The target is putative phosphatidylglycerol/phosphatidylinositol transfer protein 2, from the social amoeba Dictyostelium discoideum. The site is a largely hydrophobic patch where strands meet loops, and the binder is an antibody Fv, with residues numbered sequentially along each chain.

Target sequence: DIWSNCGPNEKFKITSVSIVPDPPVKGKLITISGSGVLGENLTSGQVAILVKFGLITLINEKKDICTLPGSPYKCPIKEGEYSHTINFTIPEAAPNGKYTGHVSVTDQESSEIACIDVTLTL

Starting design: VH: QVQLVQSGAEVKKPGASVKVSCKASGYIFTDYEMHWVRQAPGQGLEWMGRINPDDGGTKYAPRLQDRVTMTRDTSTSTVYMELSSLRSEDTAVYYCARSDDSPIDYWGQGTTVTVSS VL: DVVMTQSPLSLPVTLGQPASISCKSSQSYDEIFEFLRKNWFQQRPGQSPRRLIYWALKRDSGVPDRFSGSGSGTDFTLKISRVEAEDVGVYYCMQNFLYPYTFGQGTRLEIK

A model of the two together, with the target as the first chain:
């Protein structure tokens, strides 16, 4: 698998992840489906996203989870089960090599509720 | 030591064709794409197209697409560029140049093609 | 086609002084991957072009550390911290994110 948990994830437990195609292929549609269980209500929080190509930082952002563009989830996000599917295409122009991603989600108490590492070699 | 050695200079008349060769050594020929770039006298660089020597697949600059053909011979590690219906504005130095996923990294010595009546 | 516009086109520089060449692409398809597909070449008088900088920022093997690349998005820059006599020549930027690949017009660097 190209992803893994990097923390205890006590308040958001990932129950399934599907990535098609696996491994991803440049220029072809990639469908990622995931599900998990949120163990608390979320009234606010942040998503921190770090993406690198080798040593080059491509994305280093923190975003408010409640105002994410395109998100169907509105705060307060109630505890319970959640599923979501995203589609995207990696452009052919992307250089071949090793890409790493780190995603950390914190809640209203600044507690990390999810931590995901991604490693992809194109 | 990557080497790209091109064929010698050519003098052609308008309407003729020219075929320039580029022999590669010092690396695995089929692992790298080969590009052709030309430079008219006193002018900048113009990308003409590229060939993938593994499968022979090509991509050409649109303004040359109907006149340029690139081929390869894997047994001799050689790429060819043929330009037809020559005009005086085709007078240039023609370079072959290698790339993988990184940009063009090694260039041939260039082949002068002169088109004159 | 993506148009690569260099500035300046002529760059007289005193030996030992810094030099800077900018390049701007006419399109932005994907700022992250577009930026990584920007490159610099040097052509000394009478020679074939030589790669200096690729992936916008990475110096090629054997290129002195006085050369560096910088920038973001559609804008990127080649800098020479202290110009030496051997740096005379024409410098080209190039993009390789969209076919056809395209070069800037060239910047002629001369010692004044």
């Amino acid at each position: 698998d190209i992803w893994s948990n990097c923390g205890p994830n006590e308040k958001f437990k990932i129950t399934s992840v599907s990535i098609v195609p696996d491994p991803p292929v440049k220029g072809k549609l990639i469908t990622i489906s995931g599900s998990g269980v949120l163990g608390e209500n979320l009234t606010s929080g942040q998503v921190a996203i770090l993406v690198k190509f080798g040593l080059i930082t491509l994305i280093n952002e923190k975003k408010d989870i409640c105002t994410l563009p395109g998100s169907p989830y509105k705060c307060p996000i109630k505890e319970g089960e959640y599923s979501h599917t995203i589609n995207f295409t990696i452009p052919e122009a992307a250089p071949n090599g090793k890409y790493t991603g780190h995603v950390s989600v914190t809640d209203q108490e600044s507690s990390e509720i999810a931590c995901i590492d991604v490693t992809l070699t194109l | 030591q990557v080497q790209l050695v091109q064929s010698g200079a050519e003098v052609k008349k308008p309407g003729a064709s020219v075929k320039v060769s580029c022999k590669a050594s010092g690396y695995i020929f089929t692992d790298y794409e080969m590009h052709w770039v030309r430079q008219a006298p006193g002018q900048g660089l113009e990308w003409m197209g590229r060939i993938n020597p593994d499968d022979g697949g090509t991509k050409y600059a649109p303004r040359l697409q109907d006149r340029v053909t690139m081929t390869r011979d894997t047994s001799t590690s050689t790429v060819y560029m043929e330009l037809s219906s020559l005009r005086s504005e085709d007078t240039a130095v023609y370079y072959c140049a290698r790339s993988d996923d990184s940009p063009i990294d090694y260039w041939g010595q260039g082949t002068t093609v002169t088109v004159s009546s | 086609d993506v148009v690569m516009t260099q500035s300046p086109l002529s760059l007289p520089v005193t030996l030992g002084q810094p030099a800077s060449i900018s390049c701007k692409s006419s399109q932005s398809y994907d700022e992250i991957f577009e930026f990584l597909r920007k490159n610099w070449f040097q052509q000394r008088p009478g020679q074939s072009p030589r790669r200096l900088i690729y992936w916008a920022l990475k110096r090629d093997s054997g290129v002195p550390d006085r050369f560096s690349g910088s920038g973001s998005g559609t804008d990127f820059t080649l800098k020479i911290s202290r110009v030496e006599a051997e740096d005379v020549g024409v410098y080209y930027c190039m993009q390789n994110f969209l076919y056809p690949y395209t070069f800037g017009q060239g910047t002629r660097l001369e010692i004044k």

The target's strands contribute F53, I56, T57, L58, I59 and Y99 to the site, and its loops add K26, I90, P91, A93, A94, P95 and N96. All structures and effects on binding here are a prediction model's estimates, not measurements. Each trial mutates the working design, meaning the best one so far, and is judged against it.

Trial 1 is light-chain Y29→F, in CDR-L1, where the tyrosine rests against target P91. The mutant ranks worse. It has no reliable placement on the target, so its contacts cannot be read. Phenylalanine lacks only the hydroxyl, which suggests a role for that group, perhaps in shaping the loop.

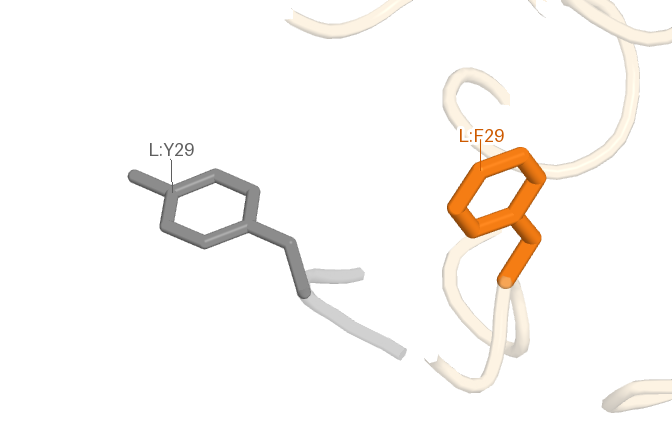
Light-chain Y29→F, with the old side chain in gray and the new in orange; target residues, blue in close-ups, are too distant to appear here. Here and below, any dashes link polar atoms that lie close in one sampled model; only those that persist from model to model count as bonds in the text.

Trial 2 makes light-chain F97→L in CDR-L3, replacing a ring that just grazes target A93. This is predicted to impair binding, and no convincing complex emerges. Such a faint starting contact does little to explain the result.

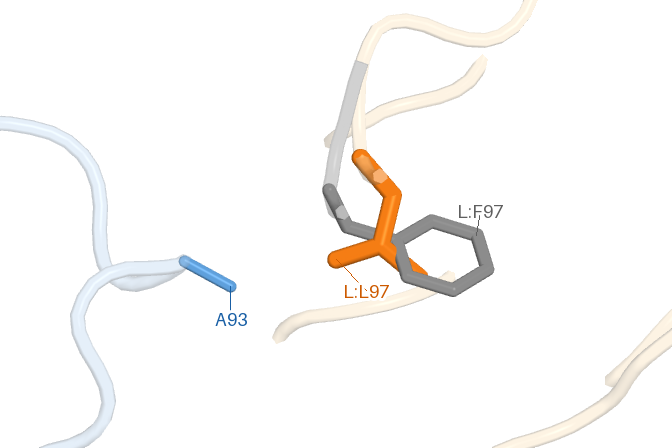
Light-chain F97→L beside target A93.

In CDR-H3, heavy-chain D101 forms a salt bridge with target K26, lies against target P95 and N96, and hydrogen-bonds to the N96 backbone. Trial 3, heavy-chain D101→W, underperforms in silico, leaving the binding mode uncertain. A bulky indole may be hard to fit where the aspartate approaches the target loop so closely.

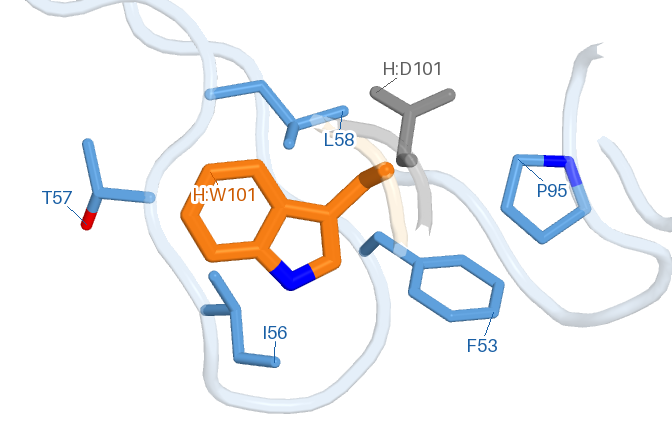
Heavy-chain D101→W, with the old binder overlaid on the new pose, near target F53, I56, T57, L58 and P95.

Trial 4, heavy-chain D101→Y, trades the same salt bridge and backbone bond for a phenol ring. It ranks worse, again without a dependable pose. Tyrosine can form hydrogen bonds, but its hydroxyl probably sits too far out to stand in for the aspartate.

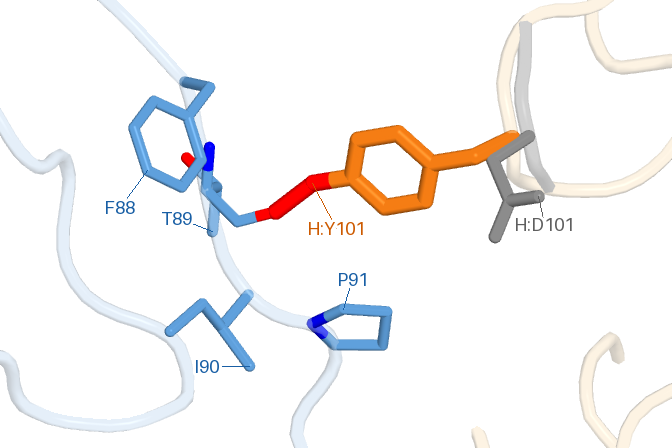
Heavy-chain D101→Y, overlaid in the new pose, with target F88, T89, I90 and P91.

Trial 5 removes that carboxylate from beside target K26 and N96 with heavy-chain D101→A. The mutation is predicted to be neutral and is not kept. Alanine touches only target N96. Elsewhere, light-chain F33 gains target I90 and light-chain F97 gains target P91, while light-chain R37 moves away from the like charge of target K26 and stops packing against target A93 and P95. The salt bridge therefore looks dispensable, possibly because these shifts compensate.

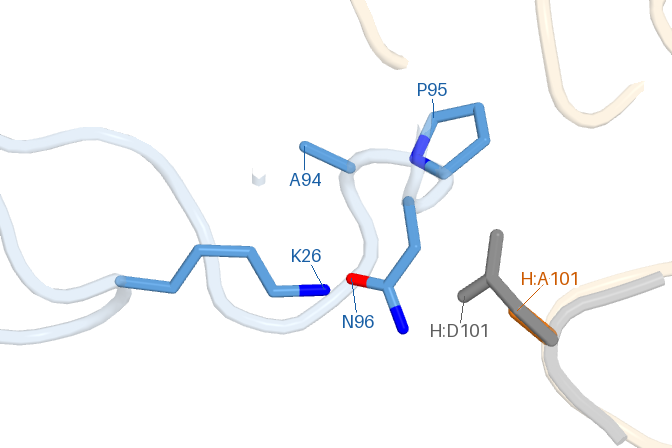
Heavy-chain D101→A among target K26, A94, P95 and N96.

Light-chain I32, in CDR-L1, leans on the target's strand residues L58 and I59. With light-chain I32→P in trial 6, the design ranks about the same, so isoleucine stays. Proline keeps both contacts, suggesting that a compact nonpolar ring can do the same job. Light-chain F33 also reaches target I90, and light-chain R37 draws away from target K26 and loses its packing with target A93.

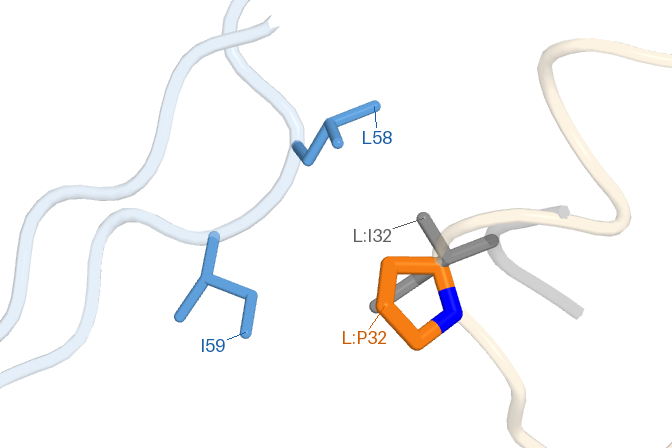
Light-chain I32→P against target L58 and I59.

Trial 7 is light-chain R37→W. This CDR-L1 arginine hydrogen-bonds to the backbone of target A93 and A94 and presses against A93 and P95, though it lies near the positive charge of target K26. The variant is predicted to bind worse and cannot be placed with confidence. Tryptophan removes the repulsion, but its rigid ring probably cannot reproduce arginine's bonds to the backbone.

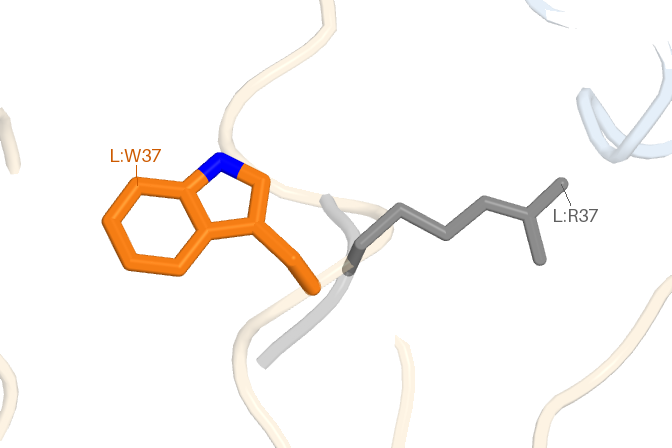
Light-chain R37→W, overlaid in the new pose, with no target residue near enough to draw.

Trial 8, heavy-chain D101→S, puts a small hydroxyl in place of the charge that pairs with target K26. It is predicted to be deleterious, and the pose becomes uncertain. Since alanine is tolerated, neither bulk nor the lost charge readily accounts for this.

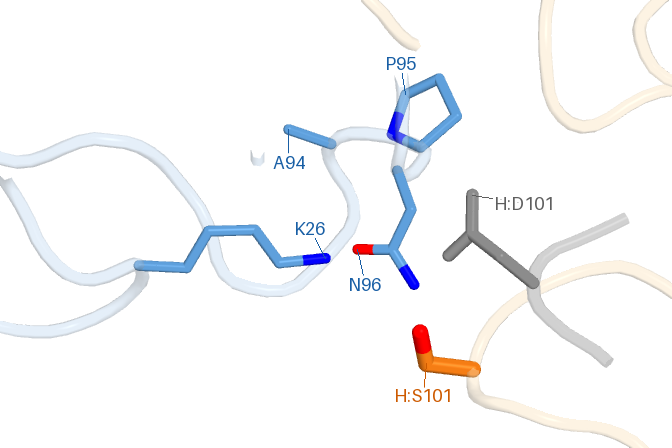
Heavy-chain D101→S with target K26, A94, P95 and N96.

Heavy-chain D101→T, in trial 9, offers a branched alcohol where the aspartate meets target P95 and N96. This ranks worse and yields no trustworthy complex. Serine and threonine might both favor a different CDR-H3 shape from the one aspartate and alanine allow, but that is conjecture.

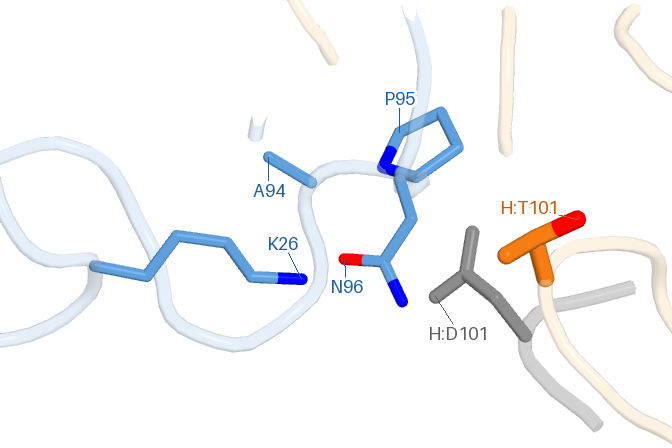
Heavy-chain D101→T with target K26, A94, P95 and N96.

Trial 10 moves to CDR-L2 with light-chain L57→I, at a leucine that has no consistent contact with the target. The mutant is predicted to bind better and becomes the working design. The isoleucine settles against target I56, light-chain F33 picks up target I90, and light-chain R37 is no longer close to target K26. The gain could come from the new hydrophobic contact or from a small adjustment of the whole interface.

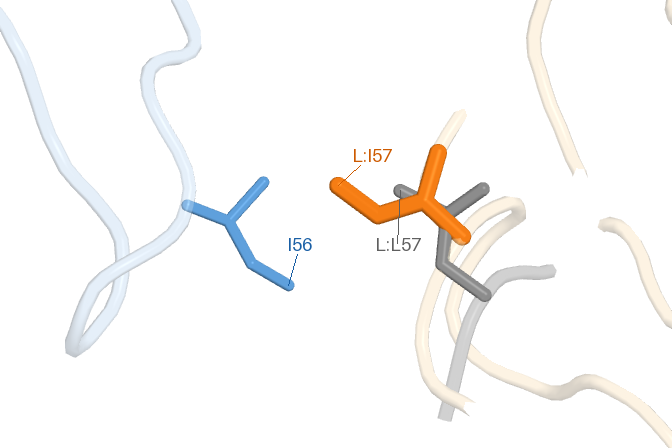
Light-chain L57→I next to target I56.

In trial 11, light-chain I32→F enlarges the side chain lying on target L58 and I59. Predicted binding is essentially unchanged, and the mutation is left behind. The ring keeps those partners and extends to target V51. Heavy-chain D101 gains a hydrogen bond to target N96, while light-chain R37 loses its packing with target A93. With isoleucine, proline and phenylalanine all acceptable, this spot seems indifferent to the exact shape of its nonpolar cover.

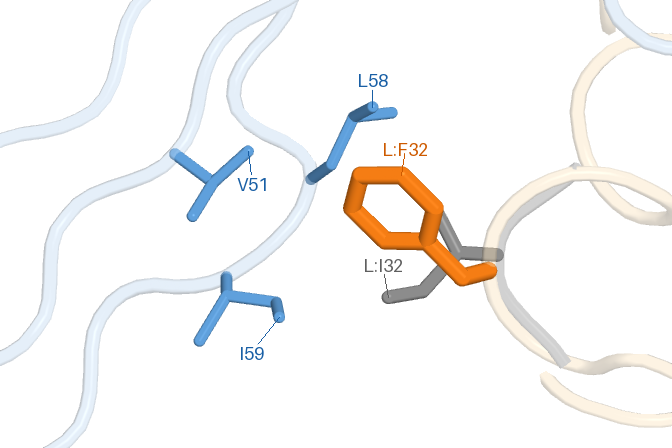
Light-chain I32→F with target V51, L58 and I59.

Trial 12 is light-chain D30→I, at a CDR-L1 aspartate that only brushes target P91. It ranks level with the working design, which stays as it is. The isoleucine finds no lasting partner on the target, and light-chain R37 again stops packing against target A93. Added hydrophobic surface presumably offers little when it is not buried.

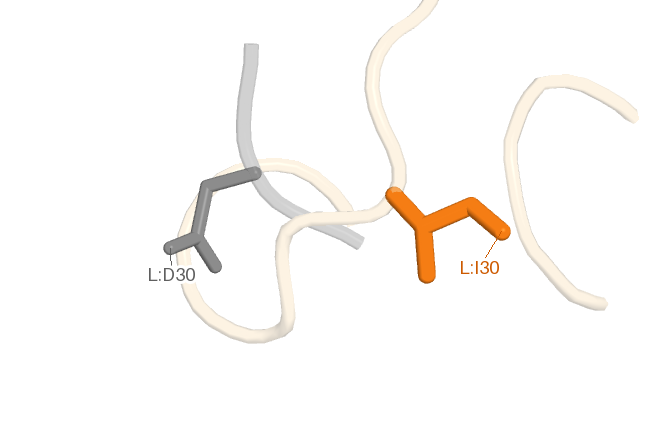
Light-chain D30→I, overlaid in the new pose, with no target residue in drawing range.

Trial 13 repeats light-chain F97→L, now in a design where the phenylalanine sits against both target P91 and A93. The result ranks far worse, with no credible pose. Aromatic faces pack well against proline rings, and leucine cannot supply one. As the same swap also hurts when the contact is faint, the ring may additionally support the antibody's own loops.

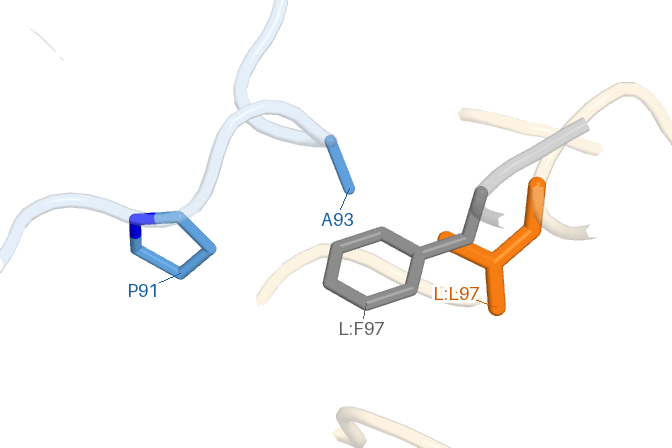
Light-chain F97→L beside target P91 and A93.

Trial 14 makes heavy-chain D101→V. At this stage the aspartate contacts target P95 and N96 and bonds to the N96 backbone, without the salt bridge. Valine is predicted to impair binding severely, and the antibody has no well-defined position. Like threonine, it branches close to the backbone and may distort the loop, although branching cannot explain serine's result.

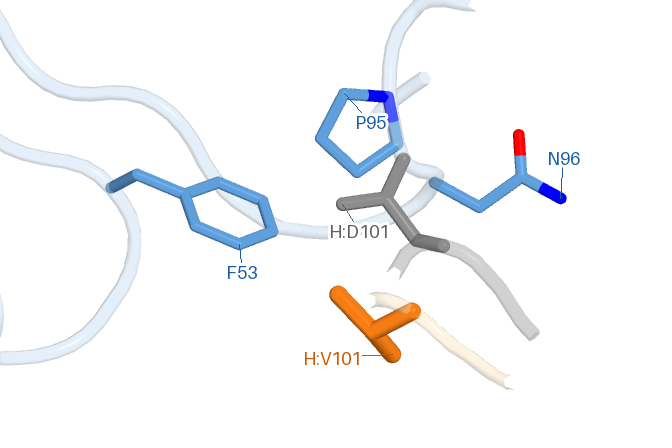
Heavy-chain D101→V, overlaid in the new pose, with target F53, P95 and N96.

Light-chain F33, in CDR-L1, nestles among target I90, P91, A94 and Y99. Trial 15 makes light-chain F33→M, which underperforms in silico. Methionine holds on to target P91, A94 and Y99 but loses I90. A slim, flexible chain probably fills this hydrophobic space less completely than a broad ring.

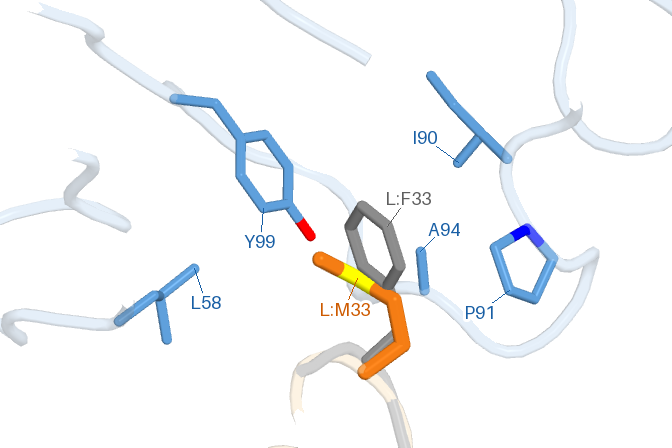
Light-chain F33→M among target L58, I90, P91, A94 and Y99.

Trial 16, light-chain F35→K, changes a CDR-L1 phenylalanine that makes no stable contact with the target. It ranks slightly better and is carried forward alongside light-chain I57. The lysine donates a hydrogen bond to the backbone of target T57. Its length and amine tip plausibly let it reach a polar group that phenylalanine cannot use.

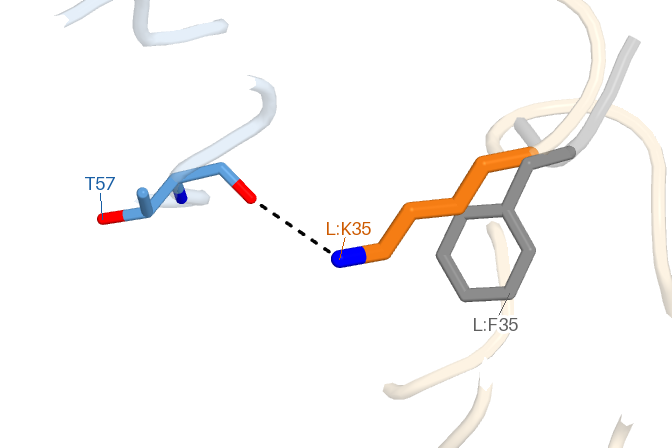
Light-chain F35→K near target T57.

Trial 17 is light-chain D30→F, at the aspartate on the fringe of target P91. The variant is predicted to bind worse. The ring does pack against P91, but the hydrogen bond from light-chain K35 to target T57 disappears. Unlike the earlier isoleucine, which stays clear of the target, phenylalanine may shift CDR-L1 as it makes its contact.

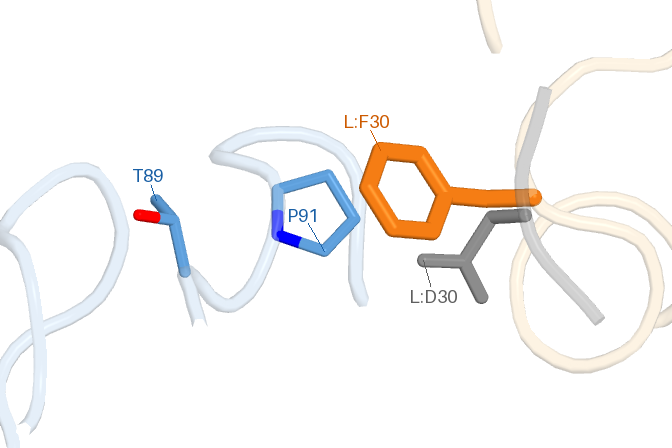
Light-chain D30→F with target T89 and P91.

In trial 18, light-chain I57→L restores the original residue at the position touching target I56. The reversal is predicted to be neutral, so the working design keeps isoleucine. Leucine now reaches target I56 too. Isoleucine's earlier advantage thus seems to depend on context, and light-chain K35 may help hold a pose in which either isomer makes the contact.

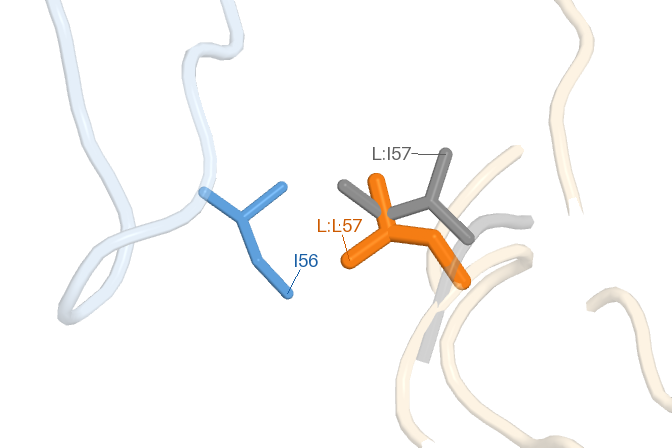
Light-chain I57→L next to target I56.

Trial 19, light-chain I57→E, swaps that nonpolar neighbor of target I56 for an acid. It is predicted to improve binding and becomes the working design. Glutamate only skims I56, so the contacts do not explain the gain. The position may be exposed enough to suit a well-hydrated side chain, with hydrophobic packing there being optional.

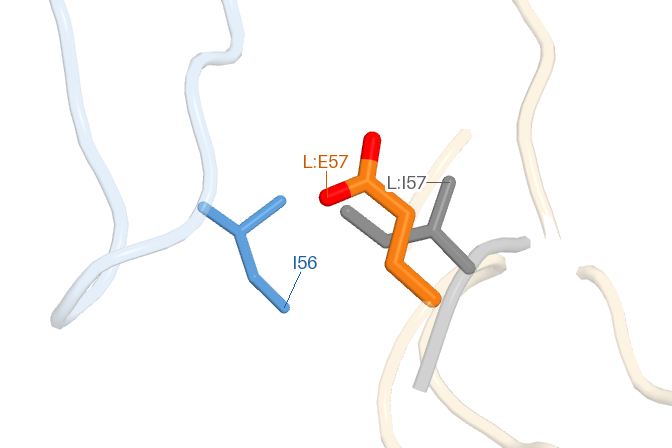
Light-chain I57→E next to target I56.

The best design overall carries light-chain F35→K/L57→E, with the heavy chain unchanged. It ranks far better than the start, although its interface is predicted with only moderate confidence.

Final design: VH: QVQLVQSGAEVKKPGASVKVSCKASGYIFTDYEMHWVRQAPGQGLEWMGRINPDDGGTKYAPRLQDRVTMTRDTSTSTVYMELSSLRSEDTAVYYCARSDDSPIDYWGQGTTVTVSS VL: DVVMTQSPLSLPVTLGQPASISCKSSQSYDEIFEKLRKNWFQQRPGQSPRRLIYWAEKRDSGVPDRFSGSGSGTDFTLKISRVEAEDVGVYYCMQNFLYPYTFGQGTRLEIK

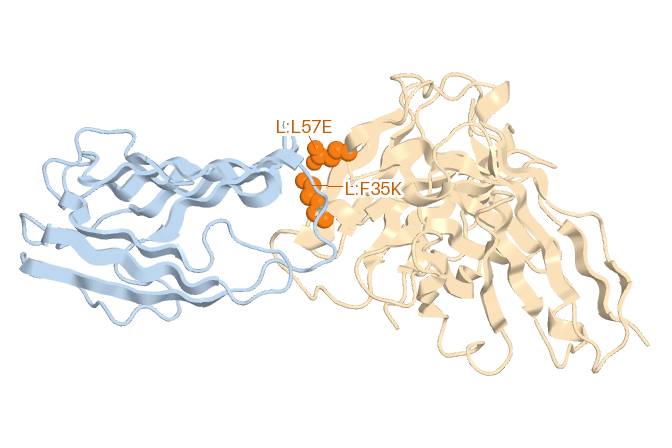
The final complex, with the target in pale blue, the binder in pale orange and light-chain F35→K/L57→E as orange spheres.

Against this target, the predictions favor a hydrophobic center supplied by the light chain. Light-chain F33 and F97 cover the target loop around P91, and both do better as aromatic rings than as the non-aromatic replacements tried. Light-chain L36 and W55, never mutated here, lie against target F53, I56 and P95. Light-chain position 32 accepts several nonpolar shapes over target L58 and I59.

Around that center, the predictions favor polar side chains that reach the target's backbone: light-chain R37 to A93, heavy-chain D101 to N96 and, for a slight gain, light-chain K35 to T57. They also prefer tyrosine to phenylalanine at light-chain position 29, and glutamate at light-chain position 57. They argue against tryptophan at light-chain position 37, phenylalanine at light-chain position 30, and aromatic, branched or hydroxyl-bearing residues at heavy-chain position 101, where alanine is the only tested substitute that holds level. Extra hydrophobic contact at the rim does not by itself improve predicted binding.